Nanobody variants against an acyl-CoA thioesterase

The target is an acyl-CoA thioesterase from a Syntrophomonadaceae bacterium.

Target sequence: MNMIEGYHFCHSIRIRYTEIDGQMIVLNSNYLNYIVVTNCEFFRQLGIDVTNFEKAQFDIALVASNLEFKEPGFFDDLIQVNLKIGEIGNKSYKAEYAMVRETTGELLFTAKNVYVCFNPILKKSTPIPDYVRKKFQALQNT

Starting nanobody, numbered sequentially along the chain: QVQLQESGGGLVQAGGSLRLSCAASGNDLSRYVVGWYRQAPGKEREFVAAIINEDFINYADSVKGRFTISRDNAKNTVYLQMNSLKPEDTAVYYCASGNKKYWGQGTQVTVSS

Here is the predicted structure of the unmutated complex.
Amino acid sequence: MNMIEGYHFCHSIRIRYTEIDGQMIVLNSNYLNYIVVTNCEFFRQLGIDVTNFEKAQFDIALVASNLEFKEPGFFDDLIQVNLKIGEIGNKSYKAEYAMVRETTGELLFTAKNVYVCFNPILKKSTPIPDYVRKKFQALQNT
Amino acid sequence: QVQLQESGGGLVQAGGSLRLSCAASGNDLSRYVVGWYRQAPGKEREFVAAIINEDFINYADSVKGRFTISRDNAKNTVYLQMNSLKPEDTAVYYCASGNKKYWGQGTQVTVSS
């Protein structure tokens, strides 16, 4: 996989028919779903159990996004979703995403997201667990 | 046919500056990730800088604070401003677009001590 330089992870997603709007392009909200899918695969690669909060002691809530919609995505395109961990705070971190069409190299979408670590049982923000913080920091030392 | 042409290379003394240009024809660079790469004799090609869009820019650690990538969409051109040049920056510099799908022929930068 030909990851964009400076990014830490990428995941390939095939755009499905059900994700297309009436103009025959990806409905804009589905790009956020592609981010969610990519985040899950990213955490799995880091050994963070996304299916079990009690074990992982780590979950996130999206609290801010800056999104840009560039070239349209089409049914059956393969897109590469590139993920970069940015600023790491006490309870929050920033992540950058860039999505490209694999066949043409065209840029489809970019996002700057702010995530807050969150306890879904108590419904309260929490500090980033040390083991997660260290995994993120290790990616940044490349 | 997509074509990328680098220019602006040359010989410069250590501490000096150069600005490289990458002009494109056959595509619109604003639609693509564009990067600069370099290759010194006997070494593998290495990443220098990439611009995804105006707010998404990445640099290799070795050039951070010294080099600046920018894009002029009206001229369909990407620039690399290289300041505080070191002999270690001596290389052929290549422009690439479409996430390394399209490459220019390169421009030589030589930094003398």

All structures and binding outcomes here are computed predictions, not measurements.

1. The binder's Y32, in CDR1, packs against target G105 and E106. What does Y32T do to the interaction? Prediction: It loosens. Threonine hydrogen-bonds to the G105 backbone and binder K100 gains a backbone bond from target M3, but the packing goes, as does binder R31's salt bridge to E106. The new hydrogen bonds apparently cannot replace what the ring provides.

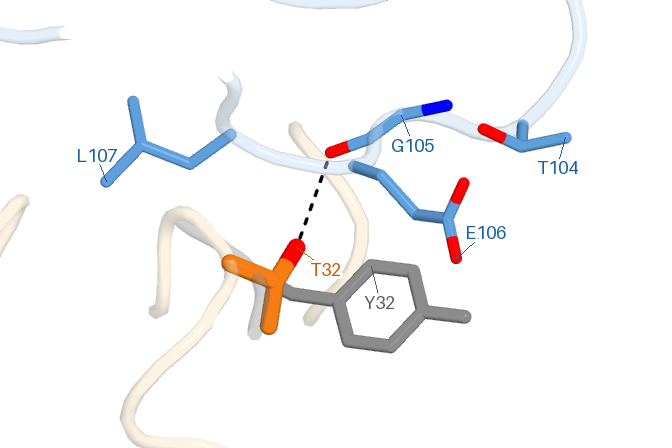
Y32T beside target G105 and E106, with the old side chain gray, the new one orange and target residues blue. These views use one predicted model apiece and draw its polar contacts as dashes; the description keeps to bonds found in a majority of the models.

2. In CDR3, binder N99 hydrogen-bonds to the backbone of target N2 and rests on I4. Is N99D harmful or helpful to the complex? Prediction: Harmful. Aspartate only grazes the target, and binder K101 shifts its hydrogen bond from the backbone of target T103 to that of E102. Unlike the amide, a carboxylate cannot donate a hydrogen bond, which may explain the lost contact.

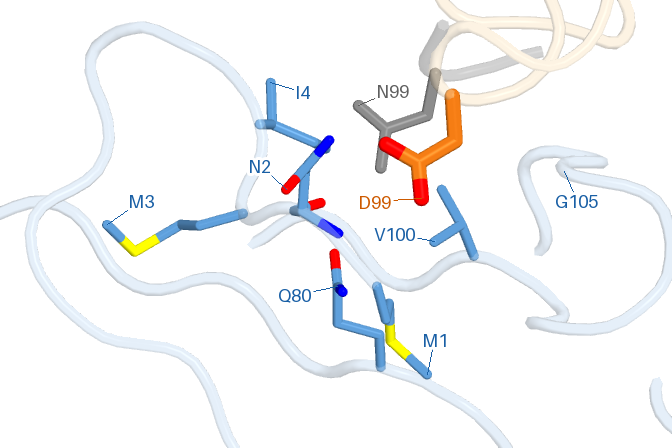
N99D near target N2, I4 and V100.

3. Binder F56, in CDR2, lies against target strand residues E96, T110, A111 and K112. What happens to binding with F56Y? Prediction: It is roughly unchanged. Tyrosine keeps the packing and adds hydrogen bonds to the A111 and K112 backbone, perhaps only repaying the cost of taking its hydroxyl out of water.

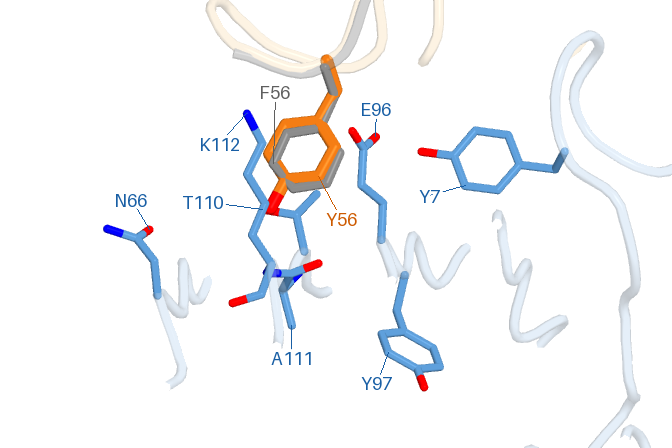
F56Y with target E96, T110, A111 and K112.

4. Binder D55, in CDR2, sits near the like-charged target E68 and bonds through its backbone to K112. In CDR3, N99 contacts target N2 and I4, K101 holds T103 and T104, and Y102 brushes T104. How does D55G/N99H/K101M/Y102M affect the interaction? Prediction: It loosens greatly. No reliable binding arrangement emerges, so the contacts cannot say which substitution is responsible.

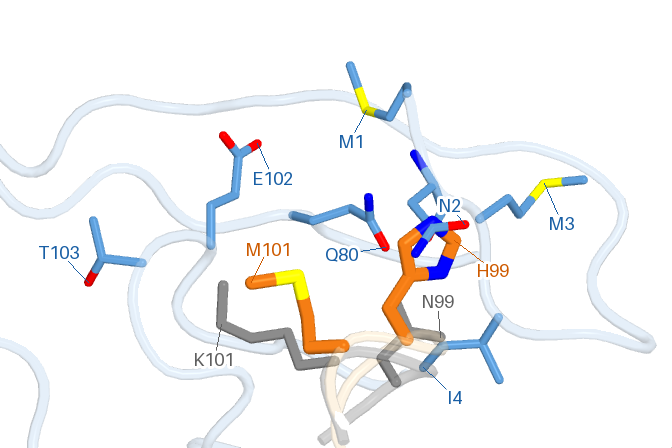
N99H and K101M laid onto the earlier design's pose, near target N2, I4 and T103.

5. Binder R31, in CDR1, packs on target E71, forms salt bridges with E71 and E106, and pairs backbone to backbone with L107. Does R31H help or harm the complex? Prediction: It does great harm. Histidine retains the packing and backbone pairing and hydrogen-bonds to E71, but makes no salt bridge. This acidic patch probably needs a long, positively charged side chain, whereas histidine is shorter and mostly neutral.

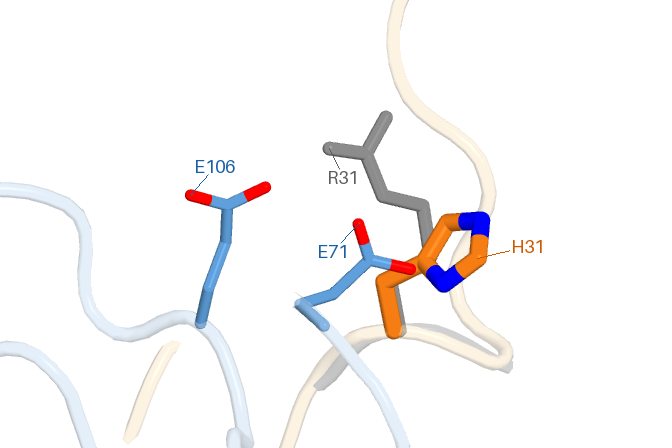
R31H facing target E71 and E106.

6. Binder K100, in CDR3, forms a salt bridge with target E5. What happens to binding with K100N? Prediction: It gets weaker. Asparagine finds no lasting contact, and neighboring K101 stops packing on target T104. Losing the charge pair is the likely cause.

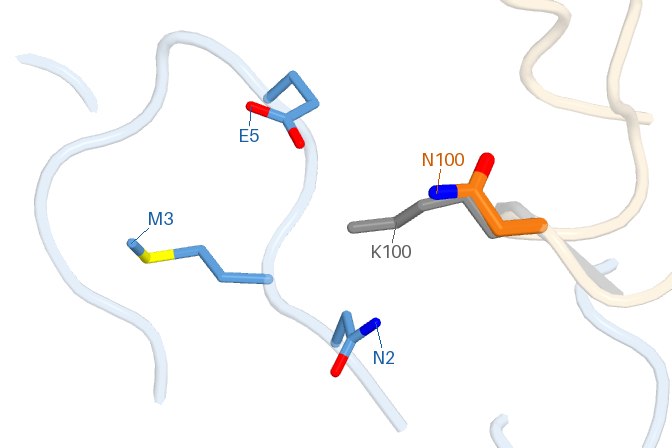
K100N near target N2, M3 and E5.

7. Binder I52, in CDR2, nestles against target I4, Y7 and L107. What does I52F do to the interaction? Prediction: It loosens sharply. The nanobody no longer settles into a dependable pose. Phenylalanine suits hydrophobic surroundings, but its ring is probably too bulky for this space.

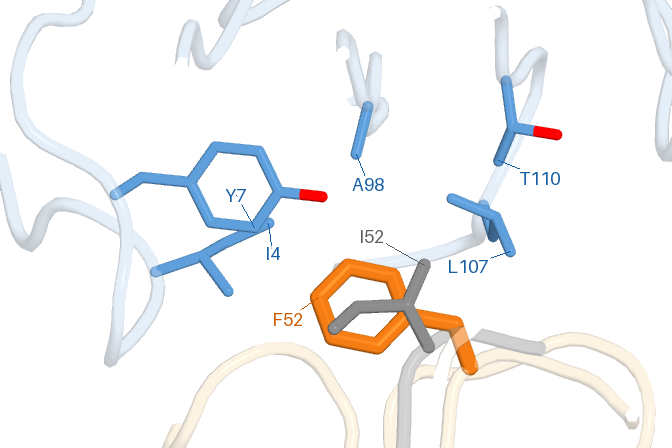
I52F among target I4, Y7 and L107.

8. Binder R31 bridges to target E71 and E106, I52 packs on I4, Y7 and L107, N53 in CDR2 hydrogen-bonds to E68 and T110, and D55 lies close to E68. Is R31K/I52V/N53T/D55S harmful or helpful? Prediction: Helpful, and this variant becomes the working design. Lysine keeps the E71 salt bridge and L107 pairing, though not the bridge to E106. Valine packs on L107, threonine makes only glancing contact, and serine preserves the backbone bond to K112. Relieving the repulsion from E68 could outweigh the lost contacts, but no substitution here is tested alone.

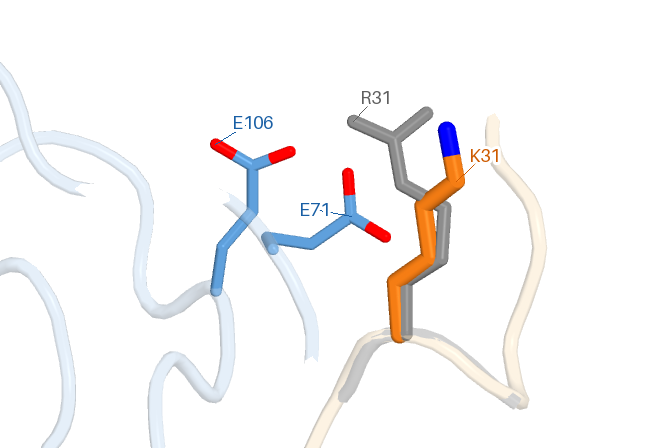
R31K facing target E71 and E106.

9. In the new working design, binder Y32 still packs against target G105 and E106. What happens to binding with Y32L? Prediction: It weakens. Leucine touches the same residues, so the contacts do not explain the decline. Taken with the threonine variant, this suggests that tyrosine's flat ring fits the loop especially well.

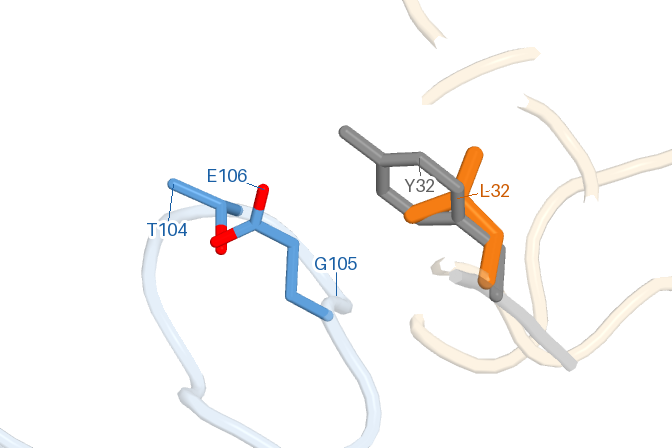
Y32L beside target T104, G105 and E106.

10. Binder K31 bridges to target E71, S55 bonds through its backbone to K112, G98 in CDR3 skims M1 and G105, and N99 contacts M1, N2 and I4. What does K31R/S55F/G98R/N99L do to the interaction? Prediction: It loosens greatly. R31 regains the bridge to target E106, F55 keeps the backbone bond, and R98 only brushes T104. L99 bonds to N2 through its own backbone and packs on V100 instead of M1 and I4. Added bulk may disturb CDR3, though the blame cannot be assigned.

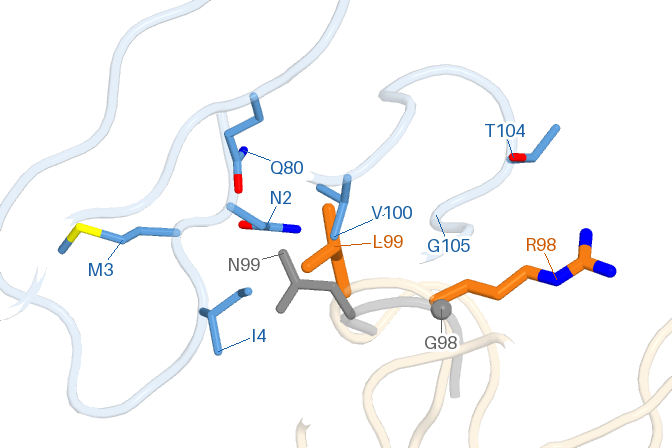
N99L and G98R near target N2, I4, V100 and T104.

11. Binder T53 lightly touches target E68, K70, L107 and T110. N99 contacts the target's N-terminus, K101 holds T103 and T104, and Y102 grazes T104. Does T53I/N99Q/K101E/Y102R help or harm the complex? Prediction: It harms it. I53 packs on target T110, but Q99 bonds to the E102 backbone instead of N2. Binder E101 and R102 make no stable contact, and K100 stops packing on N2. CDR3's poorer hold is a plausible cause.

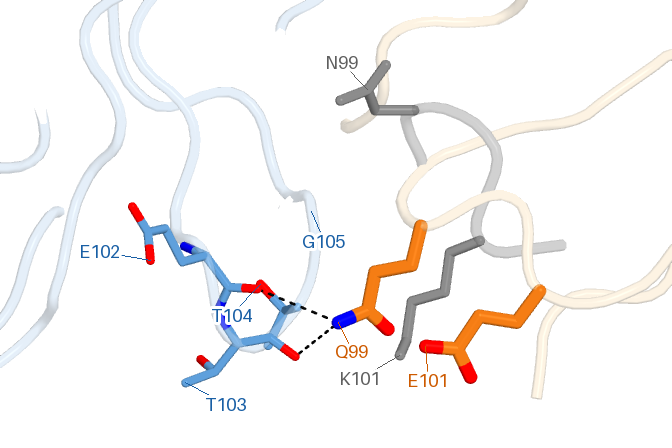
N99Q and K101E near target E102, T103 and T104, with the old binder laid onto the new pose.

12. Binder Y102 makes only a faint contact with target T104. What happens to binding with Y102N? Prediction: Very little. Asparagine stays clear of the target, while binder K101 picks up a hydrogen bond to the E102 backbone and packs on G105. Position 102 appears peripheral, and the working design keeps tyrosine.

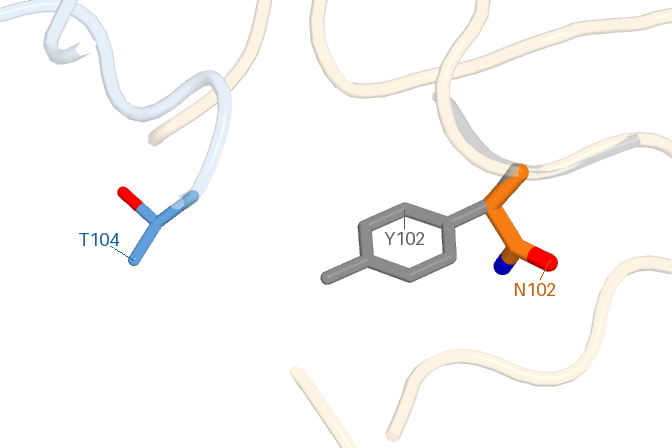
Y102N near target T104.

13. Binder K100 packs on target N2 and bridges to E5. What does K100R do to the interaction? Prediction: Nothing notable; it holds. Arginine keeps the salt bridge, packs on E5 and hydrogen-bonds to the N2 and M3 backbone. Set beside the asparagine variant, this suggests that positive charge matters more than the extra bonds. Lysine stays.

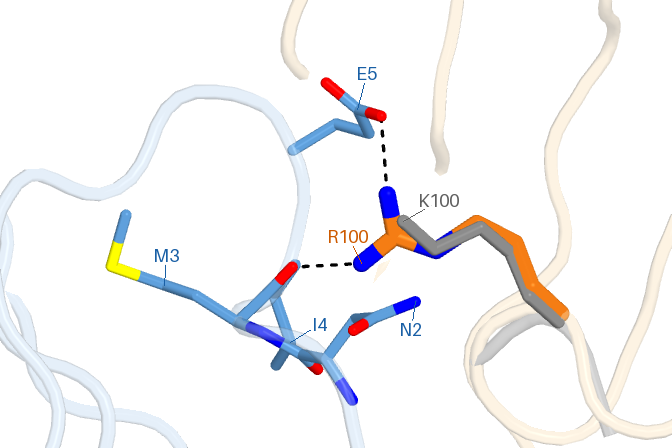
K100R with target N2, M3 and E5.

14. Binder V52 rests on target L107. Is V52H harmful or helpful? Prediction: Very harmful. As with phenylalanine, no trustworthy pose is found. A ring seems too large here, and histidine also brings polar atoms into a hydrophobic spot.

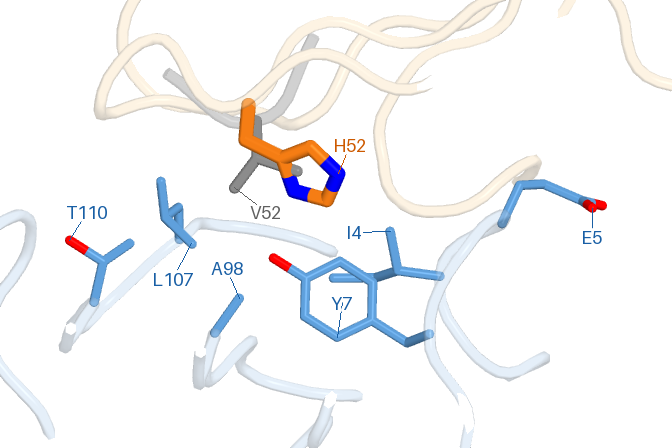
V52H laid onto the earlier design's pose, among target I4, Y7 and L107.

15. Binder F56 still covers target E96, T110, A111 and K112. What happens to binding with F56M? Prediction: It improves, and this variant becomes the working design. Methionine packs on E96, T110 and K112 but not A111, and binder S55 loses its backbone bond to K112. These contacts do not account for the gain. A flexible chain may fit the strands more comfortably than either aromatic ring.

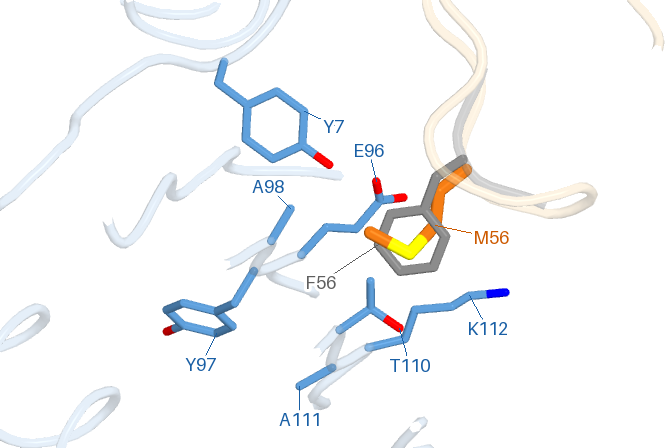
F56M against target E96, T110, A111 and K112.

16. Binder K31 bridges to target E71, V33 in CDR1 packs on I4, and M56 lies on the strands. N58, in CDR2, rests on target G6 and hydrogen-bonds to K84 and the E5 backbone. How does K31N/V33A/M56F/N58S affect the interaction? Prediction: It loosens greatly. N31 trades the salt bridge for a hydrogen bond, A33 leaves I4, S58 keeps only K84, and F56 regains A111. Binder K101 loses its bond to T103, while Y102 gains one to T104. Earlier single substitutions cast suspicion on the lost charge and restored ring, but the shortened side chains at 33 and 58 may also contribute.

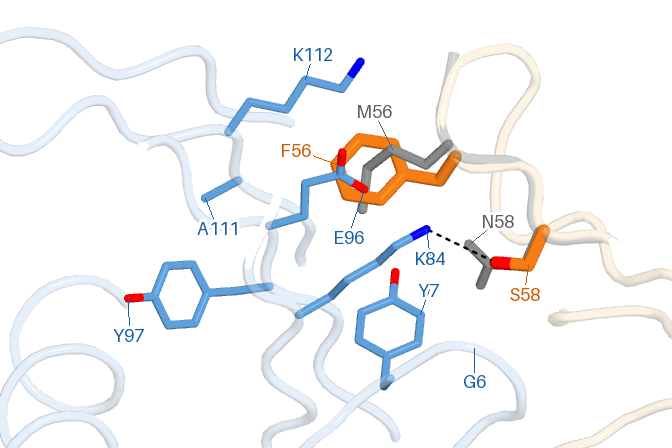
M56F and N58S near target G6, K84, E96 and K112.

17. Binder T53 barely reaches the area around target E68 and K70, I57 in CDR2 grazes K84, G98 skims G105, and N99 bonds to the N2 backbone. Does T53F/I57E/G98D/N99A help or harm the complex? Prediction: It does great harm. F53 packs on target E68 and K70, but E57 forms no salt bridge with K84, and D98 only brushes T104. A99 packs on M1 without bonding to N2, and binder K101 loses its bond to T103. Disruption of CDR3 is one possible cause.

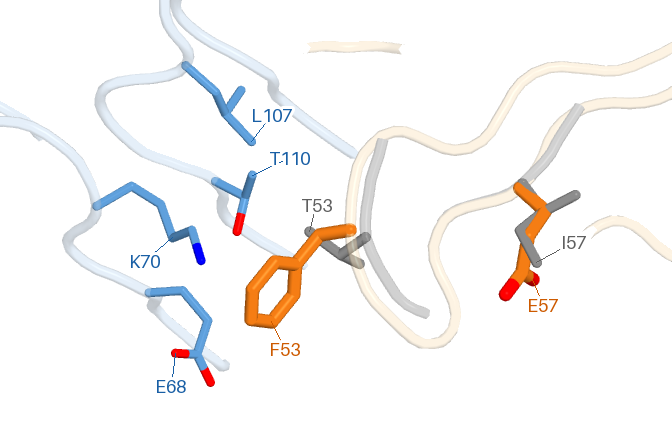
T53F and I57E, shown with target E68, K70, L107 and T110.

18. Binder K101 hydrogen-bonds to the backbone of target T103 and packs on T104. What happens to binding with K101F? Prediction: It stays about the same. The ring spreads over target M1, T103, T104 and G105, and binder T53 now packs on T110. Broader packing seems to offset the missing hydrogen bond, and the working design keeps lysine.

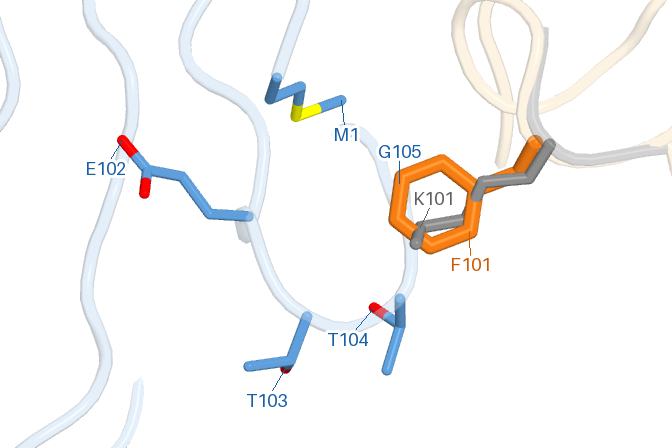
K101F against target M1, T103, T104 and G105.

The best design is variant 15, which carries R31K/I52V/N53T/D55S/F56M. It has a confidently modelled interface and is predicted to bind far better than the starting nanobody.

Final sequence: QVQLQESGGGLVQAGGSLRLSCAASGNDLSKYVVGWYRQAPGKEREFVAAIVTESMINYADSVKGRFTISRDNAKNTVYLQMNSLKPEDTAVYYCASGNKKYWGQGTQVTVSS

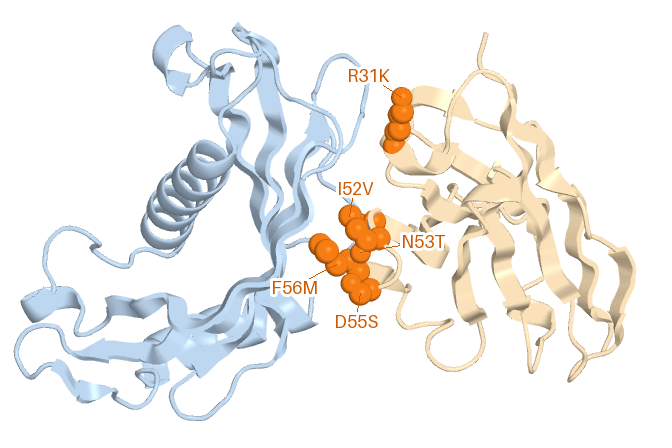
The whole final complex, with the target pale blue, the binder pale orange and side chains that differ from the start as orange spheres.

The predictions favor long, positively charged side chains at binder positions 31 and 100, facing target E71 and E5. They favor tyrosine at 32 against G105 and E106, valine or isoleucine at 52 against Y7 and L107, and methionine at 56 across E96, T110 and K112. Asparagine is the best-supported choice at 99, bonding to the N2 backbone, and small neutral residues at 53 and 55 are favored only as part of a combined change.

Binder V33, N58 and the framework residues Y37 and F47 also hold the target's N-terminal stretch, though none is varied alone. Positions 101 and 102 tolerate some change. The predictions argue against rings at 52, aspartate at 99, threonine or leucine at 32, and losing the charge at 31 or 100. Additional contacts alone do not ensure better predicted binding.